# Designing a minibinder against Bacillus RadC

This site on the DNA repair protein RadC from Bacillus poses a problem of mixed chemistry. Hydrophobic side chains from a helix and the neighbouring strands lie beside acidic residues, an arginine and histidines. A binder must cover the greasy surface while accommodating the polar groups around it.

The target sequence, possibly one domain of the protein: MFKEAFKRSAASFICVHNHPSGDPTPSREDIEVTRRLFECGNLIGIELLDHLVIGDKKFVSLKEKGYL

The starting binder, 90 residues long: NNLAALDSPEGVERVARSAEGILDELAKRHSSYEARLLDFFARLAIRKLRRTRSPRLRRRLVRLIVSLIELHERMARRAERRARAAAANQ

This is the structural model for those sequences.
């Protein structure tokens, strides 16, 4: 689950979570949290590689969309 | 937010403990995927704050910790407003 992603490497991680609605469109809050975690990871030495929002049989990569 | 306290080890420790106390209270008010992410990263940043000697990095870490706490608090307040609204409709 989520805990594994944070502990995978001292150098990098990927966040994954699902929207129960089935719509993987990131909210403004998702984007804001992701950007803050990206800044934090850069300062503490743990690179956030991507954040995936999972919907019903589809997903959105925040990195691919340019939010990272 | 008193960043001048970051010039001494005692000041750093006081800021770190204060931030941890706030995070402990926020965790009681609201728990979600995003809230747990913010909590986890804030605590990692606090650990780094205790270990770094760079005043410049200390300032950046505290600003970031505060920002993470503010987001967590905003989420907690939003959840509390939604719960009150739901209760009023019963």
């Amino acid at each position: 689950m989520f805990k594994e992603a944070f502990k995978r490497s001292a150098a990098s991680f990927i966040c994954v979570h699902n929207h129960p609605s089935g719509d993987p469109t990131p909210s403004r809050e998702d984007i804001e949290v992701t950007r803050r975690l990206f800044e934090c990871g850069n300062l503490i030495g743990i690179e956030l590689l991507d954040h995936l929002v999972i919907g019903d049989k589809k997903f959105v990569s925040l990195k691919e969309k340019g939010y990272l | 937010n008193n960043l001048a306290a970051l010039d001494s080890p005692e000041g750093v420790e006081r800021v770190a403990r204060s931030a941890e106390g706030i995070l402990d209270e926020l965790a009681k008010r609201h728990s979600s995927y995003e809230a747990r992410l913010l909590d986890f990263f804030a605590r990692l940043a606090i650990r780094k704050l205790r270990r770094t000697r760079s005043p410049r990095l200390r300032r950046r870490l505290v600003r970031l910790i505060v920002s993470l706490i503010e987001l967590h608090e905003r989420m907690a307040r939003r959840a509390e407003r939604r719960a009150r609204a739901a209760a009023a409709n019963q």

All structures and effects here are computed predictions, with no binding measurements behind them. The binder meets the target through its third and fourth helices. Each design mutates the template, meaning the best binder so far, and is compared with it.

## F41I

Problem: Does F41I bring about stronger predicted binding than the starting template?

Solution: No, predicted binding weakens. Binder F41, in helix 3, rests against target F13, L37 and C40. With isoleucine, the binder cannot be placed reliably. A shorter, branched side chain probably cannot replace the flat ring across this patch.

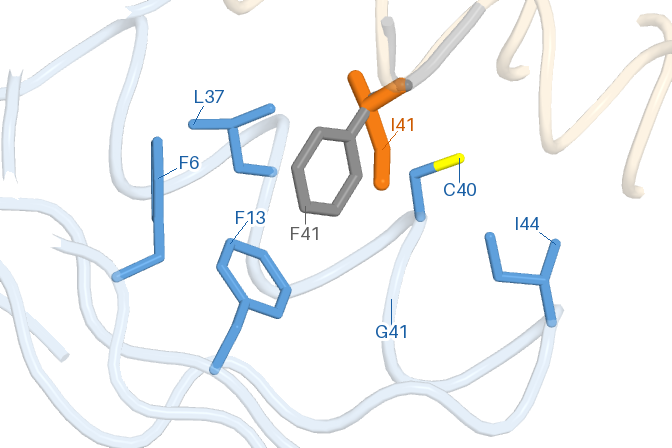
F41I near target F13, L37 and C40, with the old side chain gray, the new one orange and target residues blue. Here and below, any dashes link polar atoms that lie close in one sampled model; the text goes by what most predictions agree on, which may be fewer bonds.

## E34N

Problem: Is E34N a predicted gain, loss or wash?

Solution: A gain. Binder E34, in helix 3, hydrogen-bonds to target H17 but sits near the equally negative D30. Neutral asparagine instead hydrogen-bonds to target D30 and touches V33, so relief of repulsion is a likely cause. Elsewhere, binder F40 reaches target F2, while binder R78 loses its salt bridge to target E29. E34N enters the template.

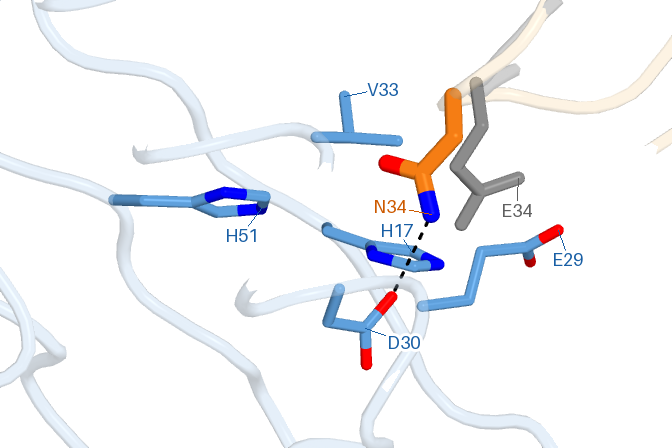
E34N with target H17, D30 and V33.

## L61D

Problem: Does L61D make a better or a worse predicted binder?

Solution: Neither; it stays comparable. Binder L61, in helix 4, leans on target L43, whereas aspartate finds no lasting partner. The leucine contact seems dispensable, perhaps because other binder residues also cover target L43. The template keeps leucine.

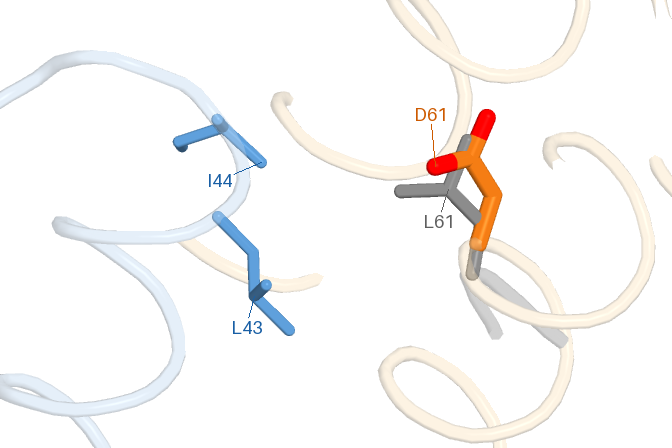
L61D beside target L43 and I44.

## F41L

Problem: After F41L, does predicted binding go down?

Solution: Yes, it falls sharply. Replacing the ring that spans target F13, L37 and C40 again leaves no trustworthy docking arrangement. Leucine and isoleucine are both hydrophobic, which suggests that this position also needs phenylalanine's shape and reach.

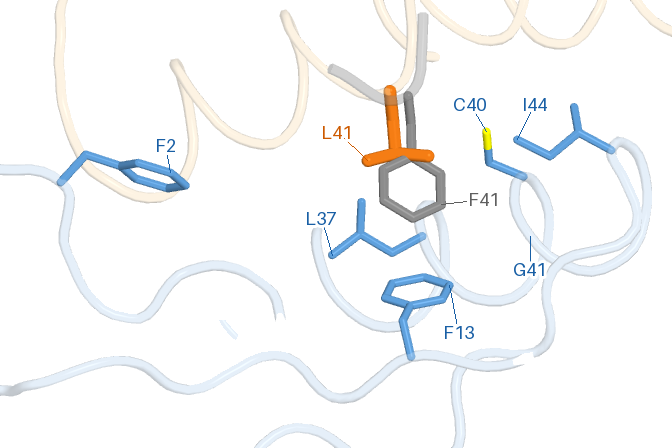
F41L among target F13, L37 and C40.

## L44F

Problem: Is it correct that L44F is predicted to outperform the template?

Solution: No, the two are on par. Binder L44, in helix 3, touches target I44, and phenylalanine extends to I46 as well. Binder F41 and K48 also add contacts, while binder L68 slips off target R36. The wider coverage brings no net benefit, and leucine stays.

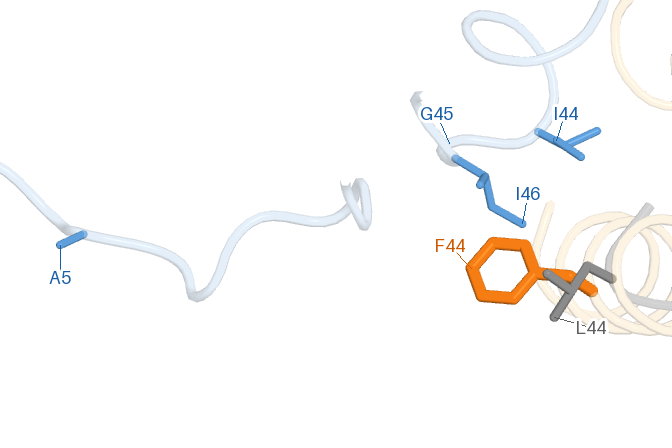
L44F near target I44 and I46.

## N34K

Problem: Does N34K bring about stronger predicted binding?

Solution: No, it matches the template. Lysine trades asparagine's hydrogen bond for salt bridges to target E29 and D30 and still touches V33, though the binder loses contact with target F2. Since neutral and positive residues fare alike, avoiding a negative charge seems to matter most. N34 remains.

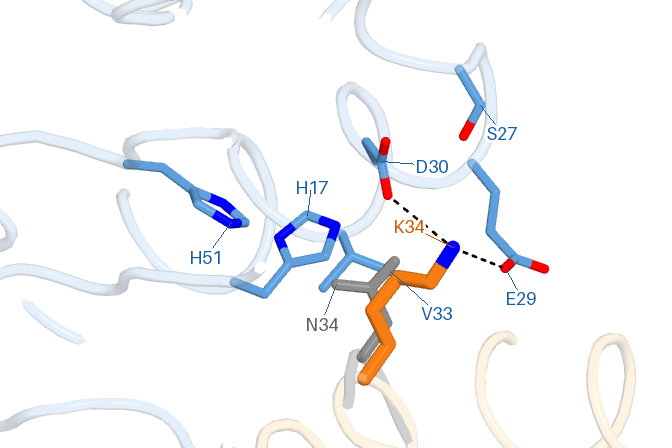
N34K with target E29, D30 and V33.

## E70P

Problem: Is E70P a predicted gain, loss or wash?

Solution: A loss. Neither residue at binder position 70 engages the target persistently. Proline lacks the backbone NH that a helix needs, so it may distort helix 4. Consistent with a shift, binder L61 leaves target L43 and binder R78 regains target E29.

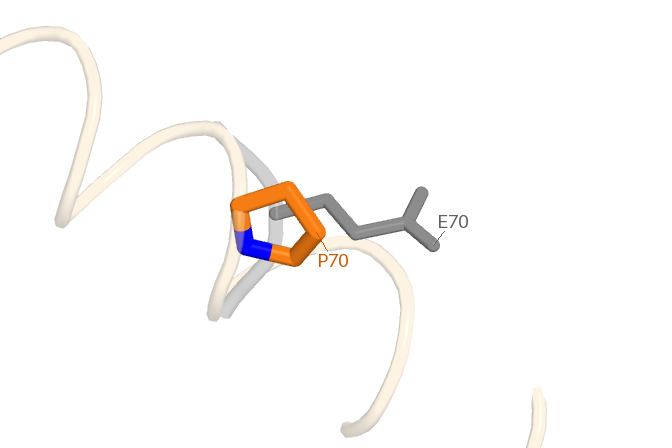
E70P, with no target residue close enough to be drawn.

## F40Y and L64F

Problem: Do F40Y and L64F together make a better or a worse predicted binder?

Solution: A much worse one. In the template, binder F40 touches target F2, and binder L64 sits against target C40 and L43. The double mutant has no dependable placement. The added hydroxyl or the bulkier ring could disturb the fit, but their effects cannot be separated.

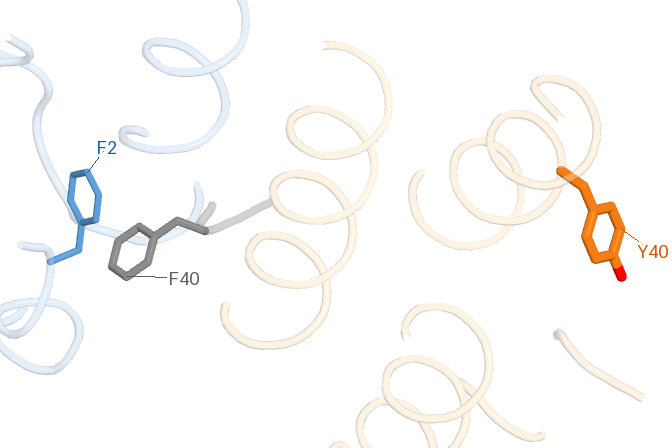
F40Y near target F2, with the variant laid onto the earlier design's pose.

## L38W

Problem: After L38W, does predicted binding go down?

Solution: Yes, steeply. Binder L38, in helix 3, meets V33 on the target's helix. With tryptophan, the complex becomes uncertain, plausibly because the large indole does not fit the space that leucine occupies.

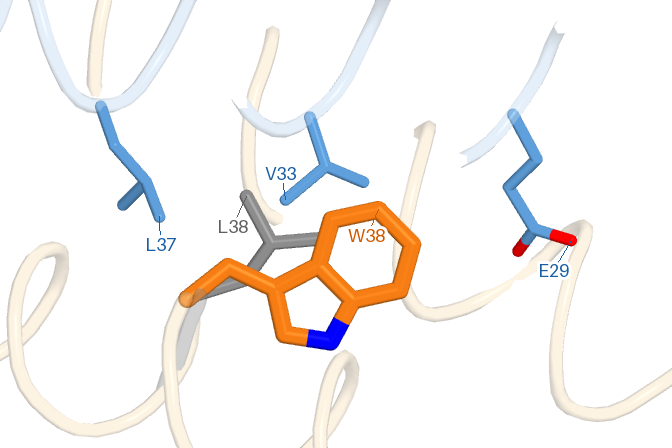
L38W beside target E29, V33 and L37.

## S67D

Problem: Is it correct that S67D is predicted to outperform the template?

Solution: No, performance is level. Binder S67, in helix 4, hydrogen-bonds to target R36, and aspartate substitutes a salt bridge. Binder F40 also loses target F2. Exchanging one polar interaction for another may gain little once the cost of shedding water is paid. Serine stays.

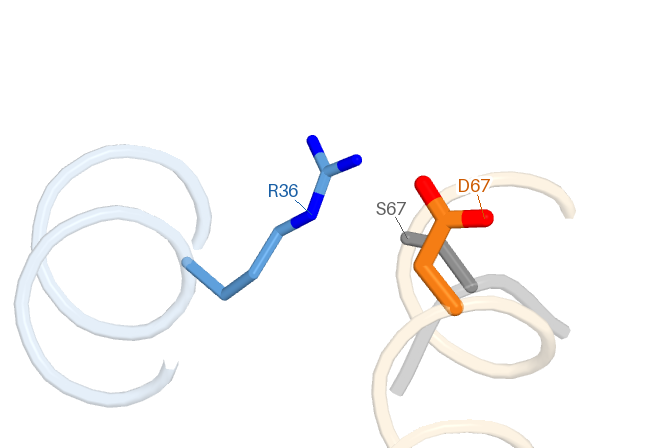
S67D next to target R36.

## S67Y

Problem: Does S67Y bring about stronger predicted binding?

Solution: No, it matches the template. Tyrosine gives up serine's hydrogen bonds to target R36, lies against that arginine and hydrogen-bonds to target E32. Position 67 appears to accept quite different ways of meeting R36, and the template is unchanged.

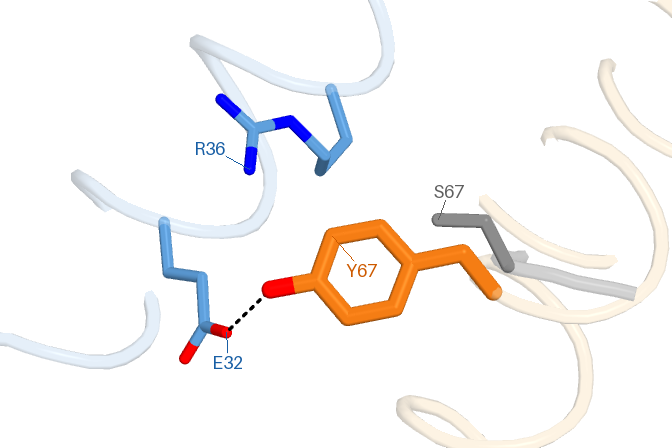
S67Y with target E32 and R36.

## L37F

Problem: Is L37F a predicted gain, loss or wash?

Solution: A loss. Binder L37, in helix 3, contacts target F2, C15 and L37. Phenylalanine drops target F2 and reaches H17 and H51. A rigid ring may crowd this spot beside the histidines, so touching new residues need not mean fitting better.

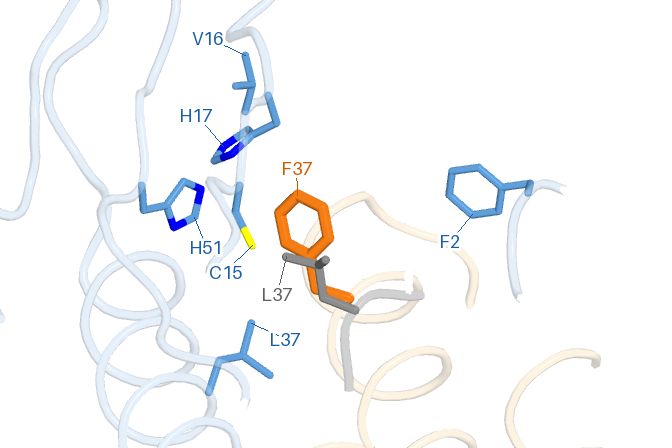
L37F among target C15, H17, L37 and H51.

## Y33H

Problem: Does Y33H make a better or a worse predicted binder?

Solution: Neither; it is comparable. Binder Y33, in helix 3, lies against target V16 and H17 and hydrogen-bonds to the V16 backbone. Histidine touches target E4 and H17 and bonds to H51, while the binder's contacts with target F2 disappear. Tyrosine's hydrogen bond seems replaceable, but histidine is not adopted.

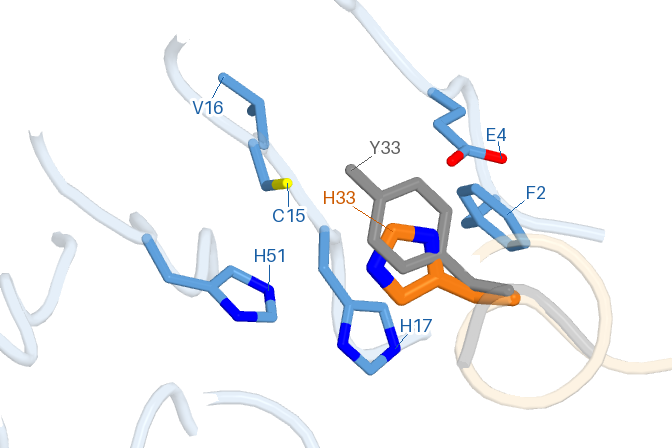
Y33H near target E4, V16, H17 and H51.

## Y33F and L64I

Problem: After Y33F and L64I together, does predicted binding go down?

Solution: No, it rises substantially. Binder F33 lacks the hydrogen bond to target V16 but keeps a ring against V16 and H17 and reaches E4. Binder I64 retains target C40 and L43 and adds E39. Binder F40 moves from target F2 to F13, and binder L61 leaves target L43. The helices may seat more snugly, though neither mutation can be credited alone. Both enter the template.

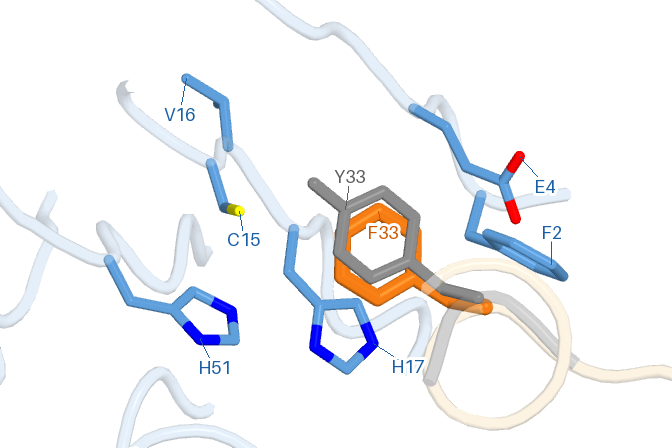
Y33F with target E4, V16 and H17.

## F41Q

Problem: Is it correct that F41Q is predicted to outperform the new template?

Solution: No, it underperforms. Glutamine still touches target L37 and C40 and hydrogen-bonds to the backbone of that leucine. However, both it and binder F40 lose target F13. The new bond apparently cannot compensate for the missing aromatic contacts.

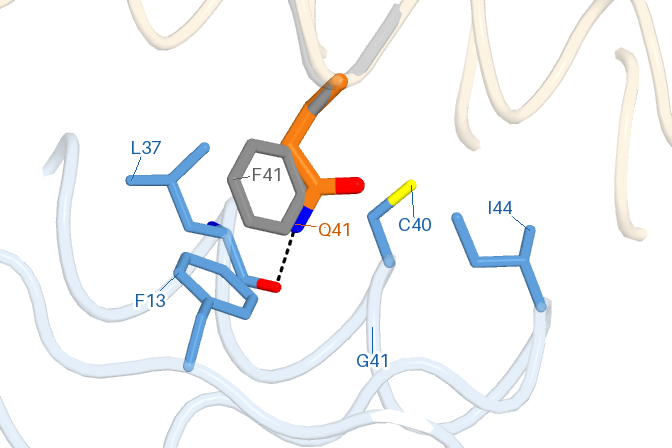
F41Q near target F13, L37 and C40.

## L68F

Problem: Does L68F bring about stronger predicted binding?

Solution: No, predicted binding weakens. Binder L68, in helix 4, fits against target R36 and C40. Phenylalanine also reaches target L37, but binder F40 loses target F13. The extra bulk may push the neighbouring packing out of place.

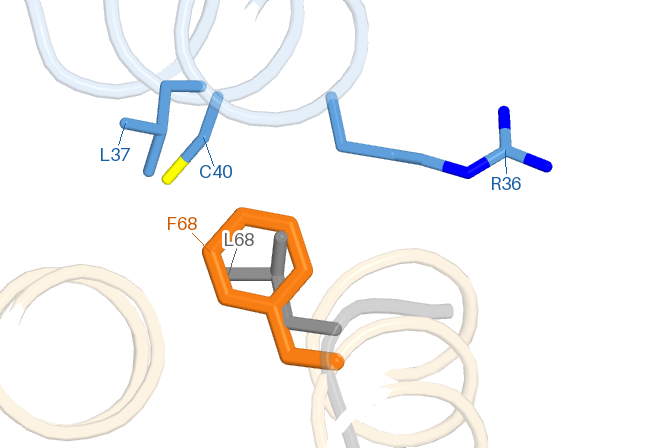
L68F against target R36, L37 and C40.

## H72Y

Problem: Is H72Y a predicted gain, loss or wash?

Solution: A wash. Neither ring at this helix 4 position makes lasting contact with the target, which probably explains the indifference. Histidine stays.

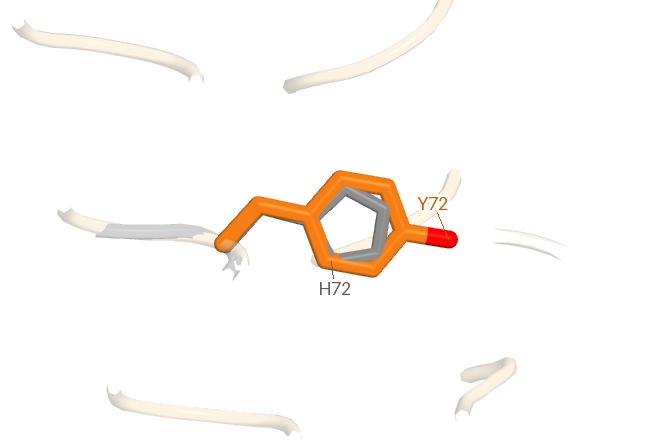
H72Y, with no target residue near enough to be drawn.

## L37Q

Problem: Does L37Q make a better or a worse predicted binder?

Solution: A better one. Binder L37 sits against target C15 and L37, whereas glutamine only grazes these and F13. Meanwhile, binder F33 gains target C15. The contacts do not fully explain the improvement, but a flexible, unbranched side chain may let that ring settle closer. L37Q joins the template.

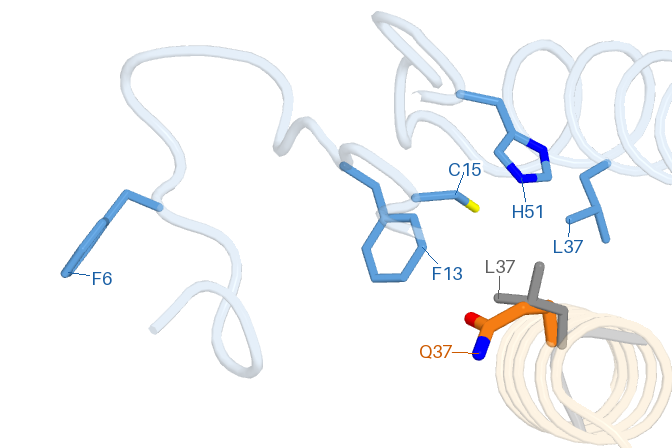
L37Q among target F13, C15 and L37.

## F41Q and L68F

Problem: After F41Q and L68F together, does predicted binding go down?

Solution: Yes, greatly. Binder Q41 touches target F13 and L37 but loses C40, while binder F68 spreads beyond target R36 and C40 to L37 and I44. Binder F40 leaves target F13, and binder S67 loses its backbone hydrogen bond to target R36. Each mutation was unfavorable alone on the previous template, and the ring at 68 does not appear to replace the one removed from 41.

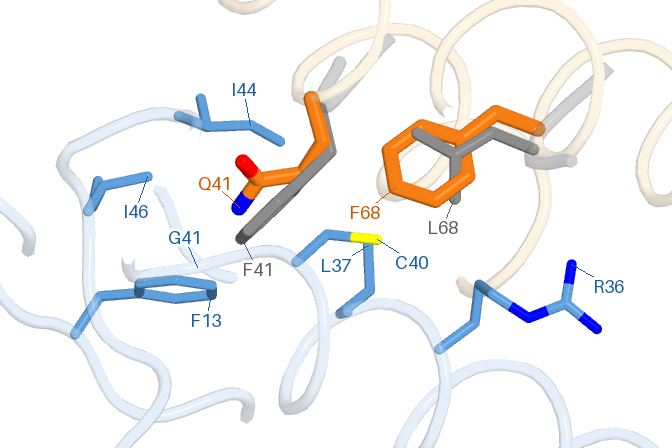
F41Q and L68F with target F13, R36, L37, C40 and I44.

## The resulting binder

The best design carries Y33F, E34N, L37Q and L64I. It is predicted to bind far better than the starting binder, with a confidently modelled interface.

Its sequence: NNLAALDSPEGVERVARSAEGILDELAKRHSSFNARQLDFFARLAIRKLRRTRSPRLRRRLVRIIVSLIELHERMARRAERRARAAAANQ

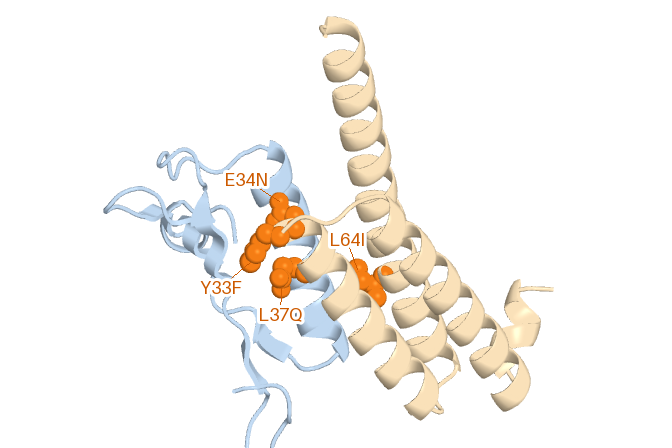
The whole final complex, with the target pale blue, the binder pale orange and the side chains that differ from the start as orange spheres.

## What this target wants

The predictions favor a hydrophobic centre with closely fitted side chains. Binder position 41 needs phenylalanine over target F13, L37 and C40, since every replacement tried fares worse. Leucine suits binder position 38, against target V33, and position 68, against target R36 and C40. Phenylalanine at 33, over target C15, V16 and H17, is favored as a pair with isoleucine at 64, against target E39, C40 and L43.

Polar residues have their place too. Binder position 34 prefers asparagine or lysine near target E29 and D30, and position 37 does best with glutamine. Positions 44, 61, 67 and 72 tolerate the substitutions tried without benefiting from them.

The predictions argue against a negative charge beside target D30, proline within helix 4, large rings at binder positions 37, 38 or 68, and the combination of F40Y with L64F. At this site, additional contacts alone are a poor guide to predicted binding.